# Fitting antibody loops to the pocket and rim of FKBP2

The PPIase domain of bovine peptidyl-prolyl cis-trans isomerase FKBP2 poses a mixed chemical problem. Its hydrophobic, largely aromatic pocket is bordered by charged side chains and a glycine-rich loop with exposed backbone. A binder has to cover the greasy surface without stranding the polar groups beside it.

Target sequence: GDVLHMHYTGKLEDGTEFDSSLPQNQPFVFSLGTGQVIKGWDQGLLGMCEGEKRKLVIPSELGYGERGAPPKIPGGATLVFEVELLKIE

Starting antibody Fv: VH: QVQLVQSGAEVKKPGASVKVSCKASGYTSTDYIMHWVRQAPGQGLEWMGRIRVELNWIKYAPRLQDRVTMTRDTSTSTVYMELSSLRSEDTAVYYCARDDYDETGMSNGMAYWGQGTTVTVSS VL: DVVMTQSPLSLPVTLGQPASISCKSSQSLKGFRGVILLNWFQQRPGQSPRRLIYKASDRASGVPDRFSGSGSGTDFTLKISRVEAEDVGVYYCMQHRHVPHTFGQGTRLEIK

Predicted starting complex, target first:
Amino acid sequence: GDVLHMHYTGKLEDGTEFDSSLPQNQPFVFSLGTGQVIKGWDQGLLGMCEGEKRKLVIPSELGYGERGAPPKIPGGATLVFEVELLKIE
Amino acid sequence: QVQLVQSGAEVKKPGASVKVSCKASGYTSTDYIMHWVRQAPGQGLEWMGRIRVELNWIKYAPRLQDRVTMTRDTSTSTVYMELSSLRSEDTAVYYCARDDYDETGMSNGMAYWGQGTTVTVSS
Amino acid sequence: DVVMTQSPLSLPVTLGQPASISCKSSQSLKGFRGVILLNWFQQRPGQSPRRLIYKASDRASGVPDRFSGSGSGTDFTLKISRVEAEDVGVYYCMQHRHVPHTFGQGTRLEIK
């Protein structure tokens, strides 16, 4: 239920970047475990400490499934996120 | 066919407490978020807080956090909201509301609502 | 707290005519990857609220297609293409992007 402030970069398995918080230097802020993010994030970010960097490899079942998120995320895609937890509120 | 059935109407005096129950039925898991929302007579809706039932993770509205307590009994699929130190302005209909989720696990928000419980606070 | 401002607060409409309700938020409601955490609810007289729209534009199951939602950022609209007698009630927008979750003041729709 904690509010997390995160930087992230998301890539497909082939290294193609589809999203990042870094260019705008604006952390993404959300409540963990409340369905504000995909399931792979709500599960994979549990137990992170402030200052920790983590790599998440998210199978499509915990991400965008067979539908994907066009145009950048095809159906069935495994997602690789590099994340940094800046602050816990 | 999720259904939320709340406890019956209550009449209370100022300074008392009230505990309202909300029982989920149908094919429900214990891993969901239940909200409490109230509506004073002739007024709009006010969010009071939420509980993620499986994990007992609770967030209260700041205006109410020192008077509201949310609990659950997973064996009976029931959540409770208790409001203490009642005042006349706490007279309202109290609703429970349960989230649903999309394929990615993200919440779509307050999909199912109970029938409401009228709480009247008068001297 | 995020303030949700609806207009109009009272909306008399002739049967069969369109209706439009505005909702403005004091902060962006965009969440993860741009998903908008804005819902619309209908409350008929004497009844519990019923969700009509979620994610600003997605119609909830069982909601007639004459209801539609649109908008992005901080400005949102609920439209009813042809008002029917059963549409009488109060309509609320609600944001669940930020804690506390907050509702608009409500718009009372009446048949004139």

All structures and binding outcomes here were predictions, with no experimental measurements behind them. Numbering is sequential along each chain and follows no antibody scheme. Binder residues are marked heavy or light, and each round's swaps were made on the parent, the best design up to that point.

## Round 1: heavy R50T + light F32L + light R33I

The predicted consequence for complex formation was a large loss. Light Phe32 had sat in the pocket against target Phe28, Val37, Ile38 and Trp41; leucine reached target Tyr8 but left Ile38. Light Ile33 could not reproduce arginine's salt bridge to target Asp19 or hydrogen bond to Tyr64, and heavy Thr50 let go of target Thr34. Any of these could have contributed.

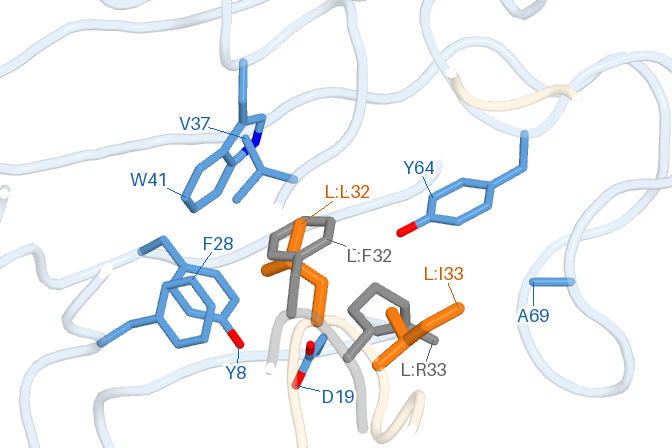
Light F32L + R33I near target Asp19, Phe28 and Trp41, with old side chains gray, new ones orange and target residues blue. Dashes in these pictures mark polar contacts in a single prediction; the discussion ignores those that don't recur across predictions.

## Round 2: heavy I33L + heavy W57Y + light V99A

Against the parent, this variant roughly tied on predicted affinity. Heavy Leu33 covered target Thr34 as isoleucine had, while heavy Tyr57 kept target Gly33 and traded Leu46 for Gly1. Light Val99 had only grazed target Ser31, so alanine probably had little to lose.

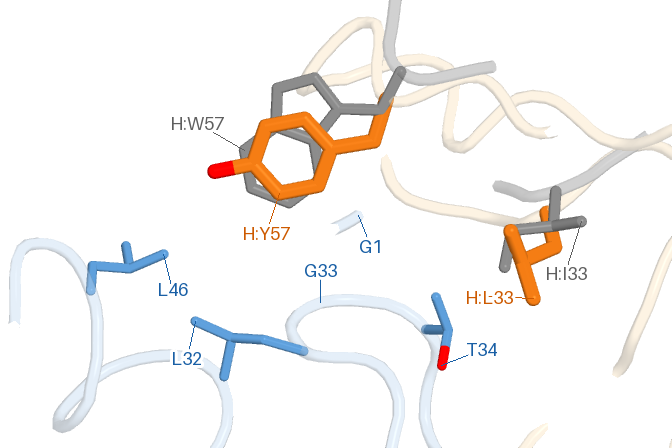
Heavy W57Y + I33L beside target Gly1, Gly33, Thr34 and Leu46.

## Round 3: light G31V

The computed affinity with light G31V trailed the parent's. Valine rested against target Phe28 and Gln36, where glycine had merely brushed Phe28. However, heavy Met106 lost target Ile38, light Arg33 stopped packing against target Tyr64, and light His96 lost its backbone hydrogen bond to target Gln36. The added bulk may have unseated neighbouring residues.

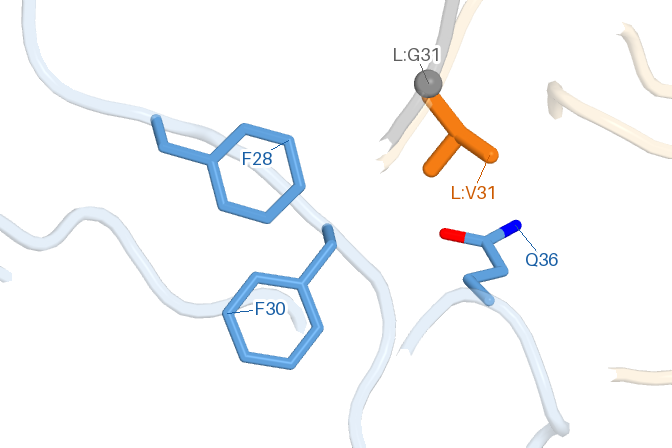
Light G31V beside target Phe28, Phe30 and Gln36.

## Round 4: heavy I33L + heavy W57Y + light R33M

Modelled affinity was roughly retained, and the parent stayed. Light Met33 gave up arginine's salt bridge and its contacts with target Tyr64 but still lay against Phe18 and Asp19, suggesting that the charge was dispensable. Heavy Leu33 kept target Thr34, while heavy Tyr57 shifted to target Gly1 and Thr34, hydrogen-bonding to the former's backbone.

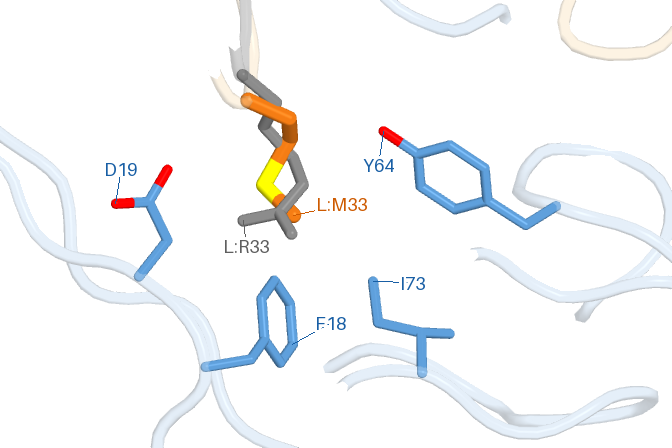
Light R33M among target Phe18, Asp19, Tyr64 and Ile73.

## Round 5: heavy T104Q + heavy G105E + light H96N

This variant was expected to bind far more weakly than the parent, and it could not be placed reliably. Heavy Thr104 had paired backbones with target Lys39 while touching Ile38, Gly63 and Tyr64, and the light His96 backbone had bonded to target Gln36. Enlarging heavy Thr104 and Gly105 may have disrupted the close approach of CDR-H3, though no swap was tested alone.

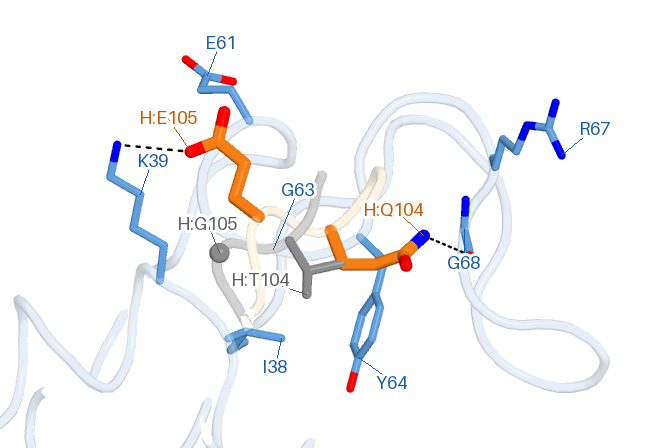
Heavy T104Q + G105E with target Ile38, Lys39, Gly63 and Tyr64.

## Round 6: heavy S107A + light R33M + light H96W

These swaps made no appreciable difference to predicted complex formation. Heavy Ala107 preserved the backbone hydrogen bond to target Gly35, which needed no serine hydroxyl. Light Trp96 added packing against target Gln36, but light Arg97 lost its bond to that residue. Light Met33 again covered target Phe18 and Asp19 without arginine's polar bonds.

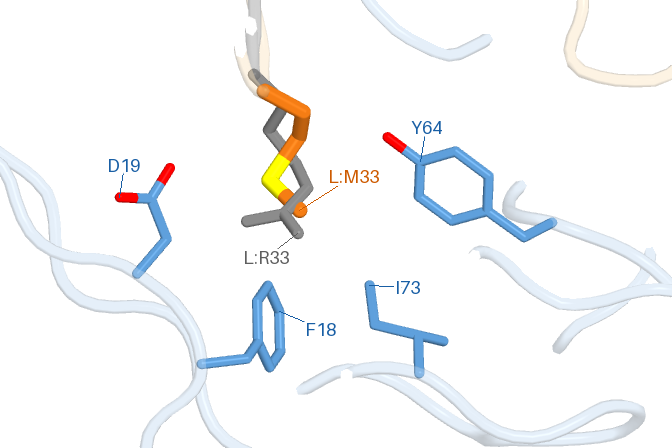
Light R33M beside target Phe18, Asp19 and Tyr64.

## Round 7: heavy S107T + heavy N108R + light R33M

This variant won on predicted affinity and became the parent. Heavy Thr107 held target Gly35 as serine had, heavy position 108 made no lasting target contact before or after, and light Met33 retained only the packing against target Phe18 and Asp19. The contacts did not explain the gain or single out a swap.

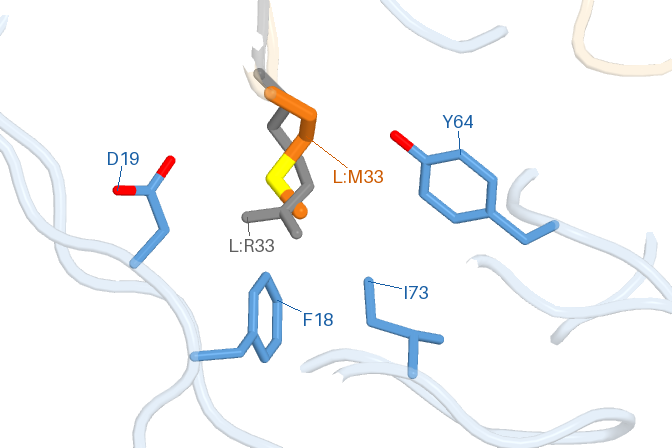
Light R33M with target Phe18, Asp19, Tyr64 and Ile73.

## Round 8: heavy R52N

The modelled affinity with heavy R52N exceeded the parent's, and the swap was carried forward. Asparagine kept the hydrogen bond to the target Gly33 backbone while shedding arginine's packing there. Heavy Asp31 gained a salt bridge to target Lys39, and heavy Trp57 reached target Leu32. A shorter, neutral donor may have let these loops settle better.

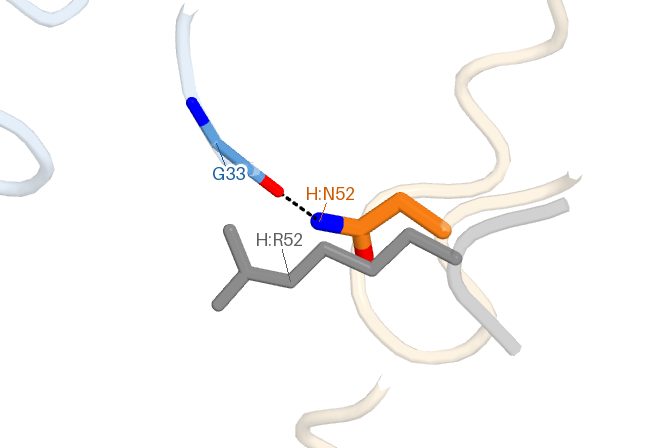
Heavy R52N beside target Gly33.

## Round 9: light F32V

Predicted affinity was greatly diminished by light F32V, and no dependable binding geometry emerged. Valine is hydrophobic but short, and probably could not span target Phe28, Val37, Ile38 and Trp41 as the phenyl ring had. The loss with leucine in round 1 fitted that reading.

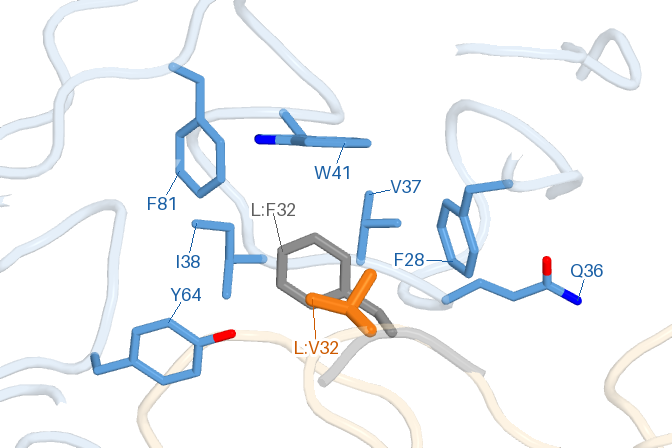
Light F32V with target Phe28, Val37, Ile38 and Trp41.

## Round 10: heavy W57Y

The heavy W57Y variant was expected to show much weaker binding than the parent. Tryptophan had covered target Leu32 and Leu46, whereas the smaller, more polar tyrosine only skimmed them and Asp2. The heavy Asp31 salt bridge also disappeared. Tyrosine had been tolerated in rounds 2 and 4, so its cost apparently depended on context, perhaps on the seating that accompanied heavy Asn52.

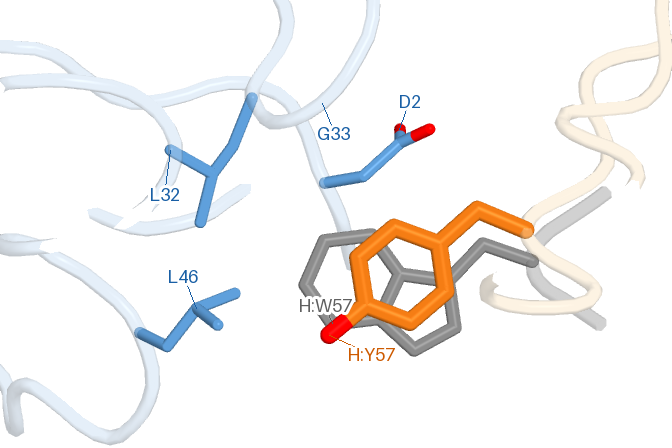
Heavy W57Y near target Asp2, Leu32 and Leu46.

## Round 11: light M33R

Restoring arginine brought a large loss in computed complex formation. Methionine's fit against target Phe18 and Asp19 gave way to an uncertain placement of the whole binder. Because arginine had formed a salt bridge here in the starting design, the preference for methionine likely depended on the heavy-chain swaps adopted since.

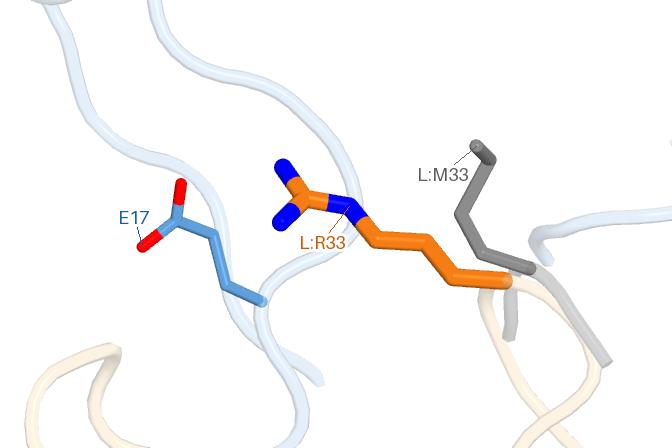
Light M33R near target Glu17, with the old binder laid onto the new pose.

## Round 12: heavy T107L

Against the parent, heavy T107L lost by a wide margin on predicted affinity. Its contacts with target Gly35 survived, but heavy Asp31, Ile33 and Arg50 lost their respective links to target Lys39, Thr34 and Ser31. Serine, alanine and threonine had all fitted, so leucine's bulk may have levered the heavy chain away.

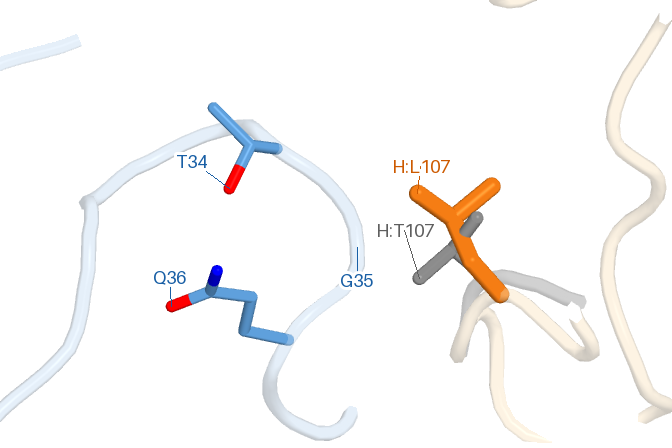
Heavy T107L beside target Thr34, Gly35 and Gln36.

## Round 13: heavy L55W + heavy D99S + heavy T107N

The computed affinity of this variant fell far behind the parent's, with no trustworthy pose to interpret. Heavy Leu55 and Asp99 had only brushed target Leu46 and Thr34, respectively, while heavy Thr107 had held target Gly35. Crowding or altered loop shape was plausible, but the cause remained unresolved.

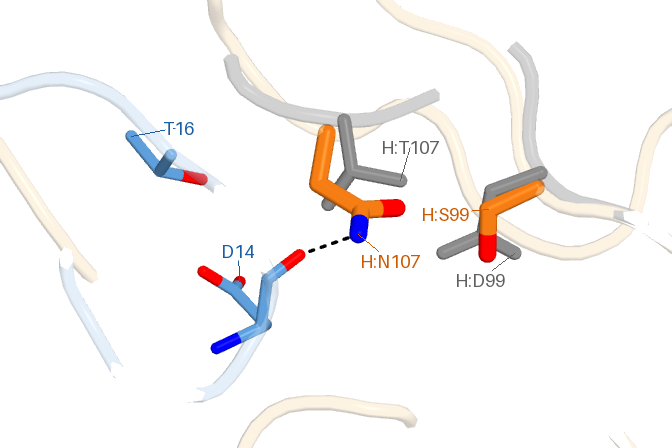
Heavy T107N + D99S near target Asp14 and Thr16, with the old binder laid onto the new pose.

## Round 14: heavy I33L + heavy W57Y + light L37Y

Modelled affinity was sharply diminished. Light Tyr37 kept leucine's contact with target Gln36 and added a hydrogen bond to its backbone, and heavy Leu33 still covered target Thr34. However, heavy Tyr57 lost target Leu32, and light Met33 lost target Phe18. Round 10 made heavy W57Y the likeliest cause.

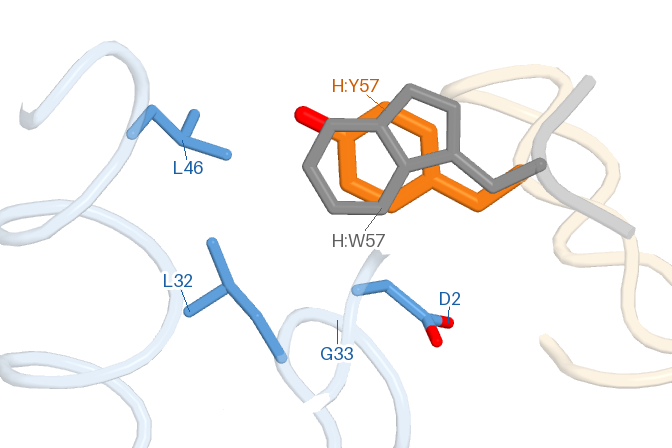
Heavy W57Y with target Asp2, Leu32, Gly33 and Leu46.

## Round 15: light H101D

The light H101D variant was expected to bind slightly more strongly, and it became the parent. Neither histidine nor aspartate made sustained contact with the target, so any benefit was presumably indirect, perhaps through charge or CDR-L3 shape.

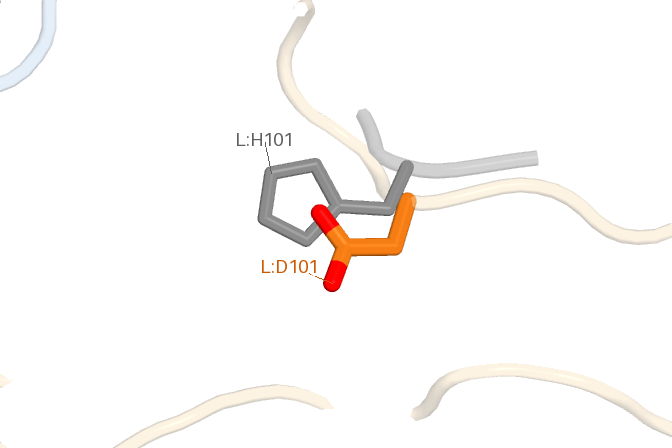
Light H101D, with no target residue close enough to draw.

## Round 16: heavy D31N

Heavy D31N made little difference to predicted complex formation and was not kept. Removing the charge broke the salt bridge to target Lys39, while the heavy Glu103 backbone gained a hydrogen bond to that lysine. The new bond may have compensated, or the bridge may have been worth little.

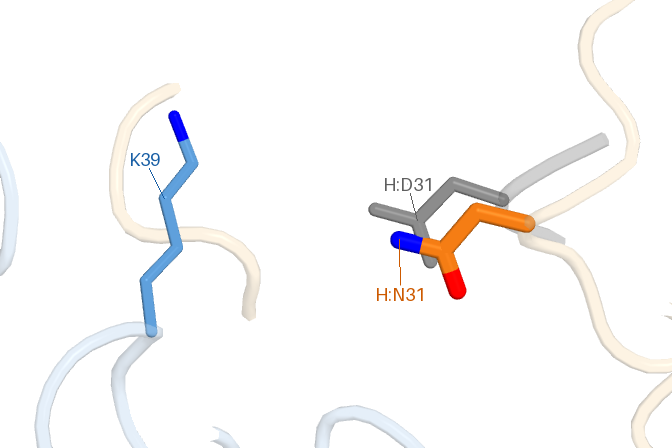
Heavy D31N beside target Lys39.

## Heavy R52N + S107T + N108R with light R33M + H101D

The best design came from round 15. It was predicted to bind far better than the start, with a confidently modelled interface.

Final sequence: VH: QVQLVQSGAEVKKPGASVKVSCKASGYTSTDYIMHWVRQAPGQGLEWMGRINVELNWIKYAPRLQDRVTMTRDTSTSTVYMELSSLRSEDTAVYYCARDDYDETGMTRGMAYWGQGTTVTVSS VL: DVVMTQSPLSLPVTLGQPASISCKSSQSLKGFMGVILLNWFQQRPGQSPRRLIYKASDRASGVPDRFSGSGSGTDFTLKISRVEAEDVGVYYCMQHRHVPDTFGQGTRLEIK

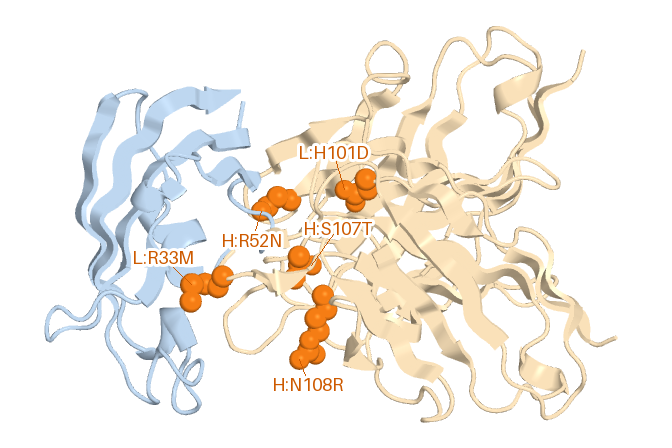
The final complex, with the target pale blue, the binder pale orange and side chains that differ from the start as orange spheres.

The predictions favored two aromatic anchors: light Phe32 in the pocket, and heavy Trp57 over target Leu32 and Leu46. Flexible hydrophobic side chains accompanied them, with heavy Met106 on target Val37 and Ile38, and light Met33 on target Phe18 and Asp19.

Along the rim, they favored compact residues and hydrogen bonds to backbone: heavy Asn52 to target Gly33, heavy Thr107 to target Gly35, and heavy Thr104 to target Lys39. Light His96 and Arg97 held target Gln36 through their own backbones. Salt bridges to target Asp19 and Lys39 appeared negotiable.

The predictions argued against shrinking the pocket anchor, adding bulk at light Gly31 or heavy Thr107, and, once the surrounding swaps were in place, using heavy Tyr57 or light Arg33. They favored keeping the whole rim seated over gaining an extra local contact.